Student: The target is a bacterial CRM domain-containing protein: MMINSKQRAYLRALANPYEPIIQVGKGSLTPAVKASVSEALEARELIKIRVLKNNDQDVKELASALAASVSADLVQTMGRNFILYRPNSEKPVIELPK

The starting nanobody is: QVQLVESGGALVQPGGSLRLSCAASGFTSGIDEARWYRQAPGKEREWVAAITGLGGATTYEDSVKGRFTISRDDARNTVYLQMNSLKPEDTAVYYCAAYEFIRVDDGGNLVPKKHWGQGTQVTVSS

Backbone model:
């Protein structure tokens, strides 16, 4: 786990008003979904993802698997939404508290 | 067609100021995260400043912190770099890069796409 509990709380608060930008339906963790998530993280570092109702996988398990596959931290799961964090590979813009 | 066009580069004296503009056209969702880079002759392109699409948080490379300010005007689809207290070491071609998020289908998914401008020359010399 790359972020501590203080940093996690900070990121939760920051992401609270975010709208989901990626929706995961049937087929879940395709290469295309992983690529889209990875590039979205590179652009925004912190994103909200929605698991569509037609996906019957456990949301927490799916979120954890996706986070691992794109080397991101799973910040929070809330119902069918979850939040991922990955700092930009060149230069992070979100400054985590220390 | 989607374009980013930088402008405002000029020859200025040390201690002077310039404001660079990066105007986006053809973006369907507006500018998301944007960055300024620069490339001096014979050197690799380096990151200078960034501004987020959400919340407008900014960060800067250490050598320009306190002198340069990145900002955005979403109504004009433009990102700016205000450069103050310019030094000869700031001489470079300045490039902007920006993401947009494009709705790609039925599922409502947004896909990020990164674009680069062609650059504008800044020369700081006495």
């Amino acid at each position: 786990m790359m972020i501590n509990s203080k940093q996690r709380a900070y990121l939760r608060a920051l992401a609270n008003p975010y709208e989901p930008i990626i929706q995961v339906g049937k087929g879940s963790l395709t290469p295309a979904v992983k690529a889209s998530v990875s590039e979205a993280l590179e652009a925004r570092e912190l994103i909200k993802i929605r698991v569509l109702k037609n996906n019957d996988q456990d949301v927490k398990e799916l979120a954890s698997a996706l986070a691992a596959s794109v080397s991101a931290d799973l910040v929070q799961t809330m119902g069918r939404n979850f939040i991922l964090y990955r700092p930009n590979s060149e230069k992070p813009v979100i400054e985590l508290p220390k | 067609q989607v374009q980013l066009v930088e402008s405002g580069g000029a020859l200025v004296q040390p201690g002077g100021s310039l404001r660079l503009s990066c105007a986006a056209s053809g973006f369907t969702s507006g500018i998301d995260e944007a960055r300024w880079y620069r490339q001096a002759p014979g050197k690799e392109r380096e990151w200078v400043a960034a501004i987020t699409g959400l919340g407008g948080a900014t960060t800067y490379e250490d050598s320009v912190k306190g002198r340069f300010t990145i900002s955005r005007d979403d109504a004009r689809n433009t990102v700016y770099l205000q450069m103050n207290s310019l030094k000869p070491e700031d001489t470079a071609v300045y490039y902007c890069a920006a993401y947009e998020f494009i709705r790609v289908d039925d599922g409502g998914n947004l896909v990020p796409k990164k674009h680069w401008g062609q650059g504008t020359q800044v020369t700081v010399s006495s």

Tutor: All structures and binding effects here are predicted, not measured.

Student: What do L54I and V111K do to the nanobody?

Tutor: Predicted affinity rises sharply. In CDR2, Ile54 keeps leucine's contact with target Tyr18 but loses Arg44. In CDR3, Val111 grazed target Ser36, while Lys111 grazes Glu39, a plausible charge match. Binder Thr59 also gains a hydrogen bond to target Glu95. Neither substitution can be credited alone, and both are kept.

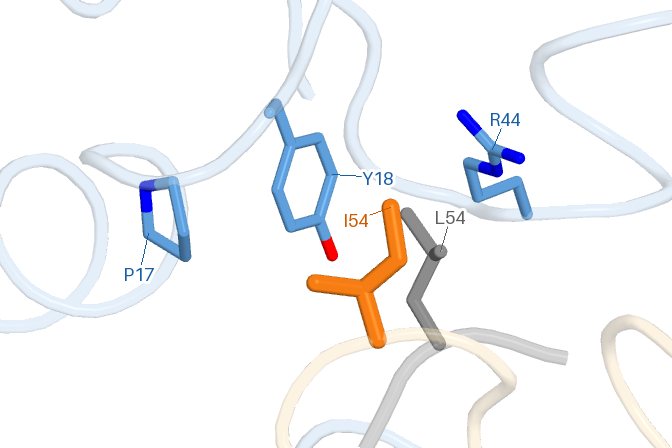
L54I near target Tyr18 and Arg44, with the old side chain gray, the new orange and target residues blue. These views use one predicted model apiece and draw its polar contacts as dashes; only those that persist from model to model count as bonds in the text.

Student: What about adding D32I and F101Y?

Tutor: Predicted binding is greatly reduced, and the mutant cannot be placed reliably. Binder Asp32 formed a salt bridge with target Arg44, while Phe101 nestled among target Ile21, Ala40, Ala43 and Arg44. Losing the charge or burying a hydroxyl could be responsible.

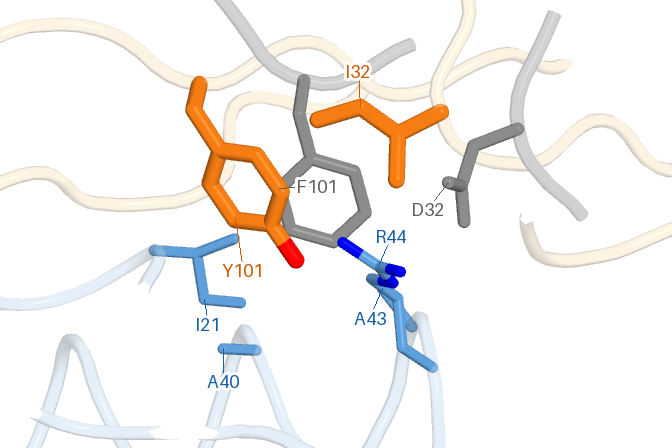
F101Y and D32I with target Ile21, Ala40, Ala43 and Arg44.

Student: And T59K with N109F?

Tutor: This is a poorer predicted binder. Lys59 replaces threonine's hydrogen bond to target Glu95 with a salt bridge. In CDR3, Phe109 meets target Ile22, Val33 and Ser36 but forfeits asparagine's hydrogen bond to the Gln23 backbone. The new contacts apparently fail to compensate.

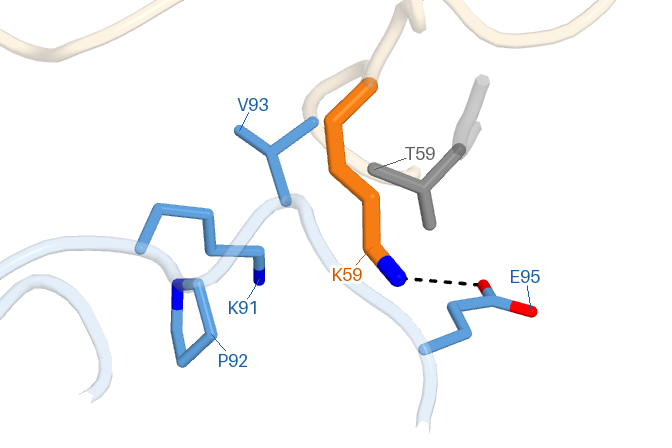
T59K beside target Val93 and Glu95.

Student: How do I54F and P112H fare?

Tutor: They underperform badly in silico, leaving the binding mode uncertain. Binder Ile54 touched target Tyr18, and Pro112 lay against the target helix at Glu39, Ala40 and Ala43. Larger aromatic rings may not fit.

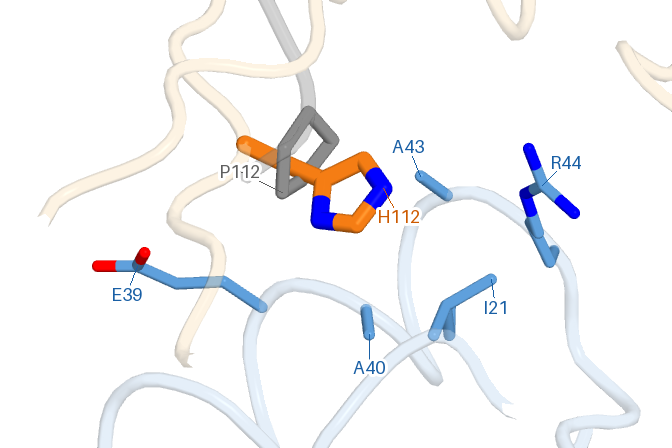
P112H with target Glu39, Ala40 and Ala43.

Student: What happens with I54R and N109V?

Tutor: Predicted affinity falls steeply, and no dependable complex emerges. Arginine brings charge beside target Tyr18, potentially repelling Arg44, while valine's side chain cannot hydrogen-bond to the target's Gln23 backbone.

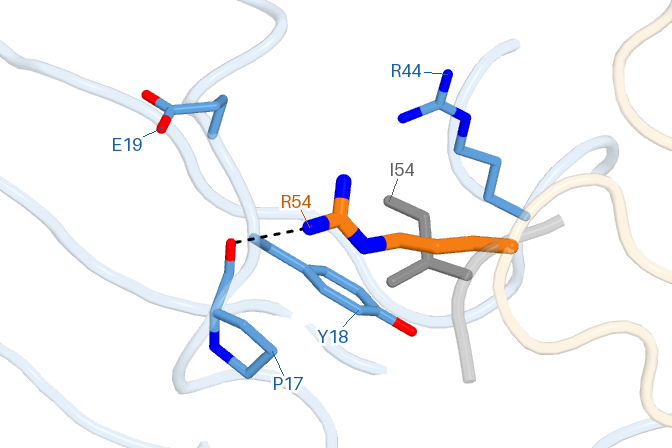
I54R near target Tyr18, Glu19 and Arg44.

Student: T59Y and P112I?

Tutor: The pair is predicted to be strongly deleterious, with no trustworthy placement. Binder Thr59 sat against target Val93 and Glu95, and Pro112 against the helix, so added bulk may disturb either patch.

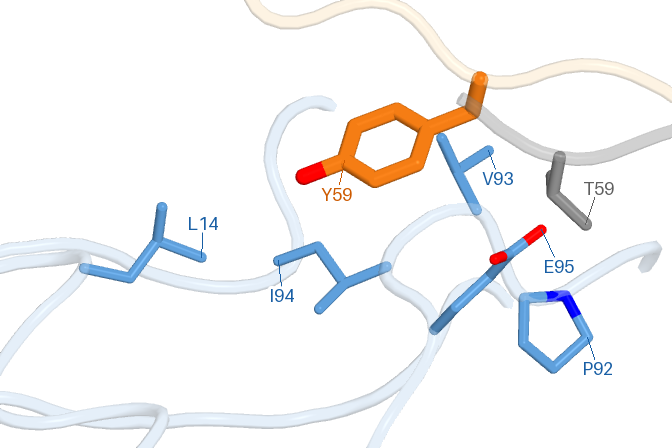
T59Y among target Leu14, Val93 and Glu95.

Student: What follows from I51W and G108L?

Tutor: Predicted binding is much reduced. Binder Ile51 skimmed target Val93, whereas Trp51 finds no consistent partner. Leu108 retains glycine's backbone hydrogen bond to target Gln23. Binder Ala50 and Thr59 lose contact with target Val93 and Glu95 respectively, suggesting a disturbed CDR2.

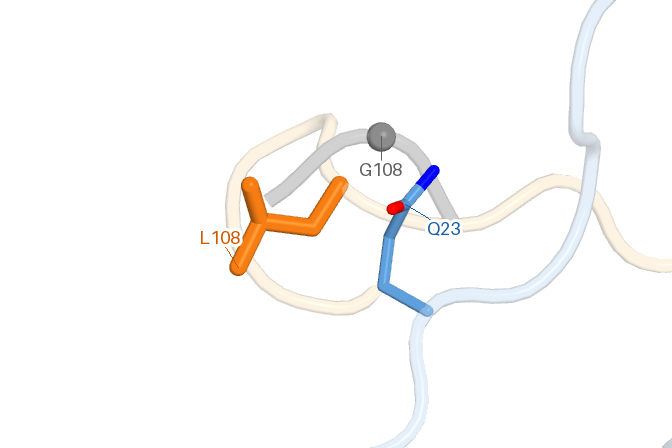
G108L beside target Gln23.

Student: How about D32E with N109M?

Tutor: It is a far poorer predicted binder, with unresolved geometry. Glutamate keeps the charge that paired with target Arg44 but reaches farther, and methionine lacks the amide that bonded to target Gln23. Either could matter.

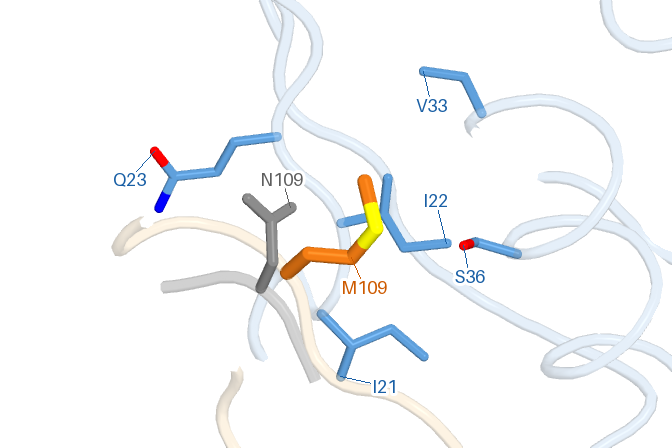
N109M near target Ile22, Gln23 and Ser36.

Student: And R35L with G108Q?

Tutor: Predicted affinity drops heavily, and the complex is too uncertain to read. In CDR1, Arg35 had a salt bridge to target Glu90 and a hydrogen bond to the Lys91 backbone. Binder Gly108 bonded to target Gln23 and may give its loop needed flexibility. The two effects cannot be separated.

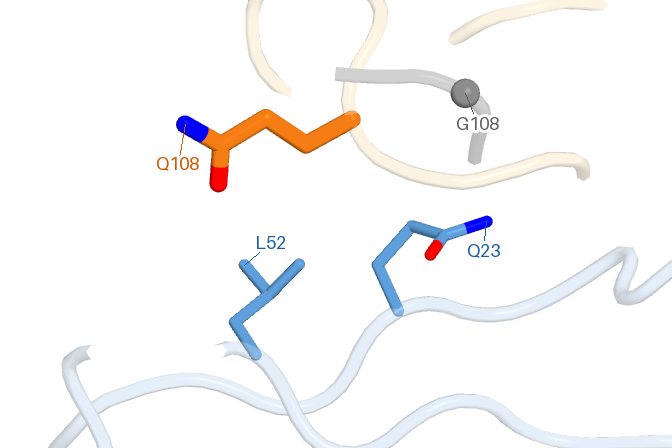
G108Q with target Gln23 and Leu52.

Student: What do D32A and L110I do?

Tutor: They greatly reduce predicted binding. Ile110 preserves leucine's packing and backbone hydrogen bond with target Ile21, but Ala32 loses the salt bridge to target Arg44, a plausible cost. Binder Arg35 also releases target Glu90 and Lys91.

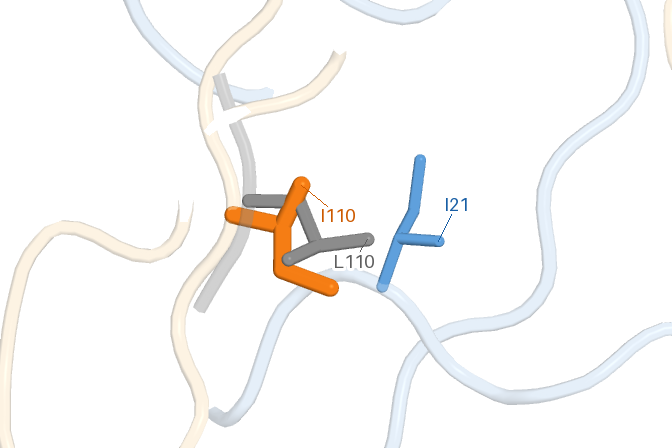
L110I beside target Ile21.

Student: What about F101M and N109S?

Tutor: This mutant underperforms in silico. Ser109 maintains the hydrogen bond to target Gln23. Met101 still reaches target Arg44 but loses Ile21, Ala40 and Ala43, suggesting that phenylalanine's broad ring fills this hydrophobic patch better.

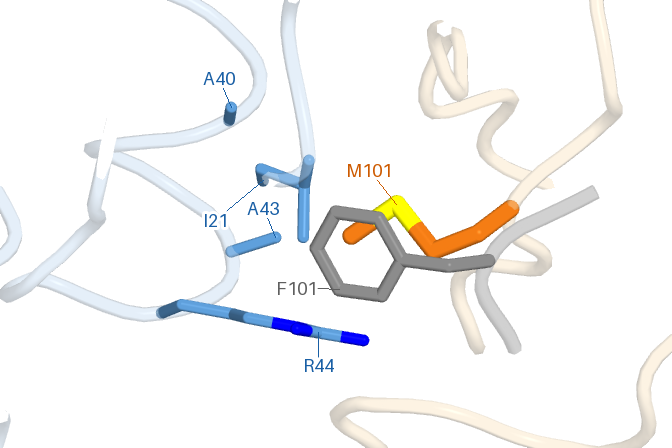
F101M with target Ile21, Ala40, Ala43 and Arg44.

Student: How do A57L and L110K fare?

Tutor: Predicted binding is improved, making this the best design so far. In CDR2, Ala57 only brushed target Val93, whereas Leu57 reaches Leu14, probably a useful hydrophobic contact. Lys110 retains the packing and backbone hydrogen bond with target Ile21, although binder Gly108 loses its bond to target Gln23.

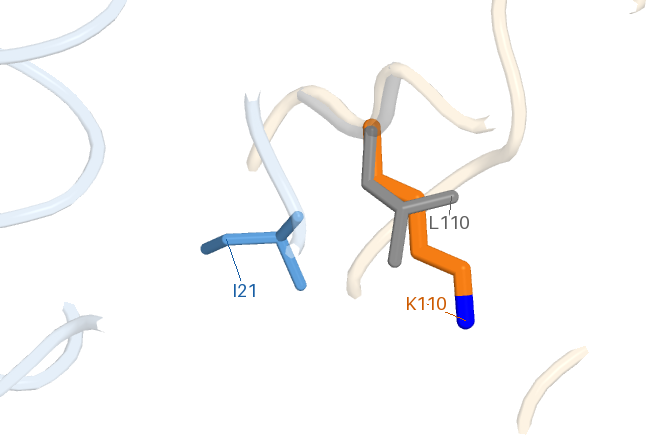
L110K beside target Ile21.

Student: And R35T with G107L?

Tutor: Predicted affinity rises, and both are carried forward. Thr35 gives up arginine's bonds to target Glu90 and Lys91. Leu107 in CDR3 merely skims target Gln23, as glycine did, plus Leu52. Binder Thr59 also loses its hydrogen bond to target Glu95. These contacts do not explain the gain.

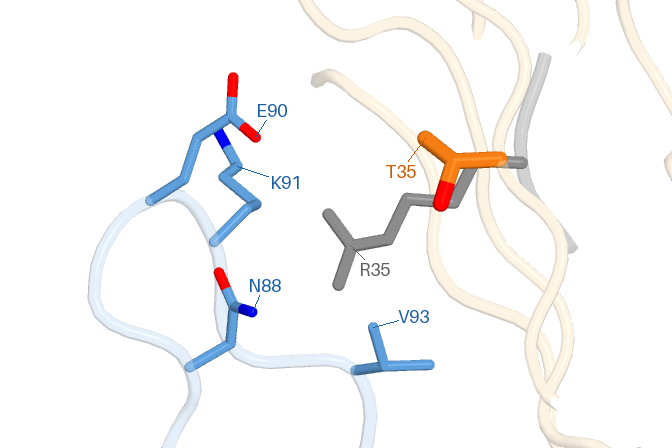
R35T near target Glu90, Lys91 and Val93.

Student: What happens with I54F and F101V?

Tutor: Against the best design so far, predicted binding is sharply reduced, without a credible arrangement. Valine may be too short to span Phe101's site between target Ile21 and the helix, while Phe54 may crowd target Tyr18.

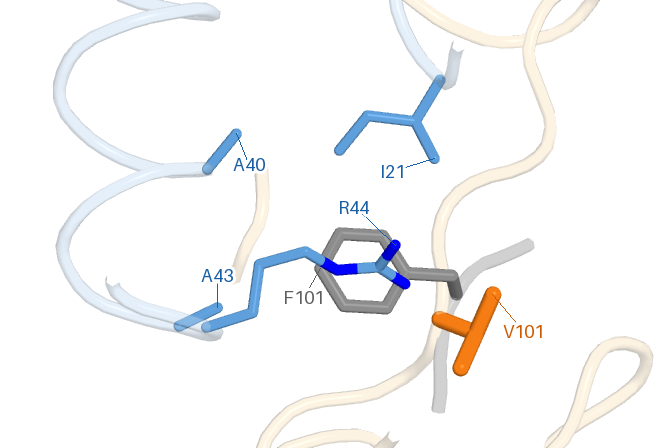
F101V with target Ile21, Ala40, Ala43 and Arg44.

Student: D32M and Y99L?

Tutor: Together they are predicted to be highly deleterious, and the mutant's position is doubtful. Methionine cannot form Asp32's salt bridge with target Arg44, and leucine may not reproduce the contact of CDR3's Tyr99 with target Ala43.

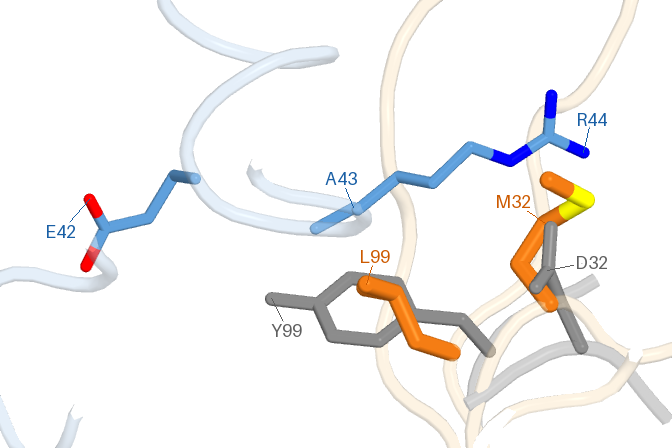
Y99L and D32M laid onto the earlier design's pose, near target Glu42, Ala43 and Arg44.

Student: How about T52Y with N109P?

Tutor: Predicted affinity falls markedly, with no settled binding mode. Thr52 in CDR2 rested on target Val93, where tyrosine may be too large. Proline removes the amide that bonded to target Gln23 and could bend CDR3.

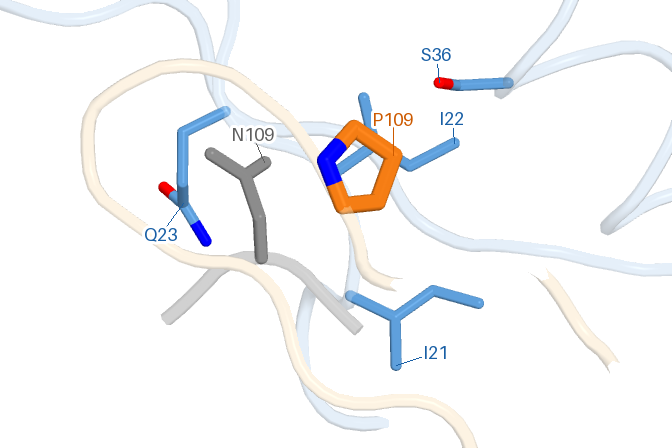
N109P laid onto the earlier design's pose, near target Ile22 and Gln23.

Student: What do L57Y and T59M give?

Tutor: A poorer predicted binder. Tyr57 still contacts target Leu14, and Met59 still meets target Val93 and Glu95, but threonine's hydrogen bond to the Val93 backbone disappears. So does the salt bridge from binder Lys111 to target Glu39. Both losses may contribute.

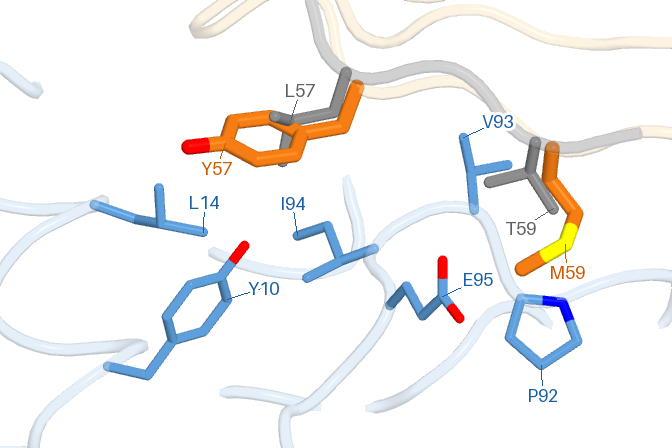
T59M and L57Y with target Leu14, Val93 and Glu95.

Student: And T52V with P112Y?

Tutor: That mutant underperforms severely in silico, and its contacts cannot be assigned. Valine removes a hydroxyl beside target Val93, while tyrosine may be too bulky where proline met target Glu39, Ala40 and Ala43.

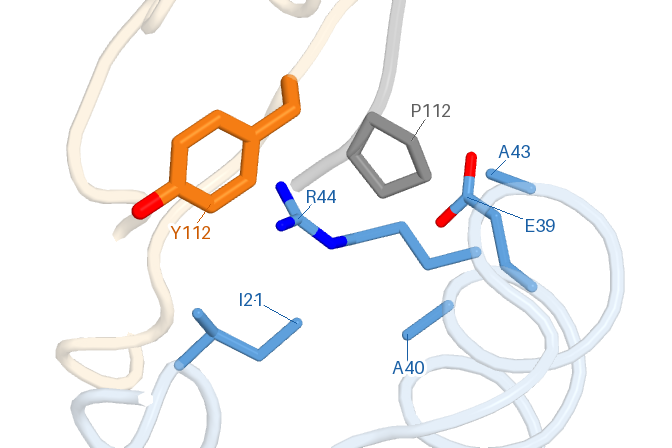
P112Y with target Glu39, Ala40 and Ala43.

Student: What about T52Y with G108N?

Tutor: Predicted binding is greatly reduced, and the nanobody shifts. Residue 52 leaves target Val93 for Gly27 and Leu29, while residue 108 moves from near target Ile21 and Gln23 toward Ala35, Ser38 and Glu39. Binder Tyr37 loses target Glu90, and Leu57 loses target Leu14. The original fit may not accommodate this pair.

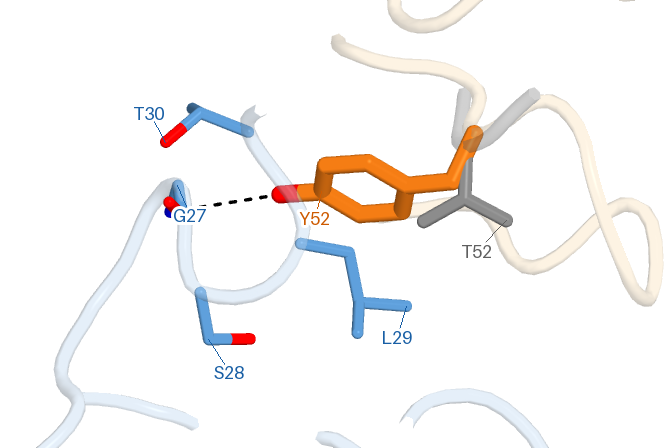
T52Y near target Gly27 and Leu29, with the old binder laid onto the new pose.

Student: Which design is best overall?

Tutor: The one carrying R35T, L54I, A57L, G107L, L110K and V111K, a far better predicted binder than the start, with a confidently modelled interface: QVQLVESGGALVQPGGSLRLSCAASGFTSGIDEATWYRQAPGKEREWVAAITGIGGLTTYEDSVKGRFTISRDDARNTVYLQMNSLKPEDTAVYYCAAYEFIRVDDLGNKKPKKHWGQGTQVTVSS

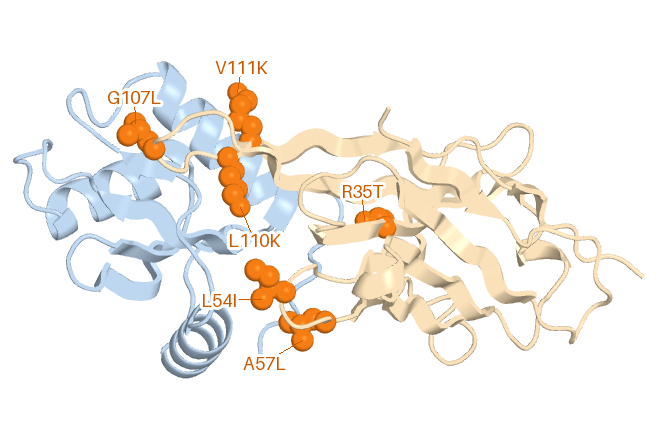
The final complex, with the target pale blue, the binder pale orange and side chains that differ from the start as orange spheres.

Student: What does this target want from a binder?

Tutor: Along the target helix, the predictions favor phenylalanine at binder position 101, compact proline at 112 and tyrosine at 99, flanked by Asp32 and Lys111 pairing with target Arg44 and Glu39. Asn109 and the backbone of residue 110 hydrogen-bond to the target backbone at Gln23 and Ile21.

In CDR2, they favor aliphatic side chains at 54 and 57 against target Tyr18 and Leu14, and small threonines at 52 and 59 around target Val93. Framework Tyr37 and Trp47 meet target Glu90 and Lys91, and a salt bridge from binder position 35 appears dispensable.

Because substitutions came in pairs, individual preferences remain inferences. Still, the predictions argue against replacing binder Asp32, Phe101 or Asn109, and against bulky side chains at 52, 59 or 112.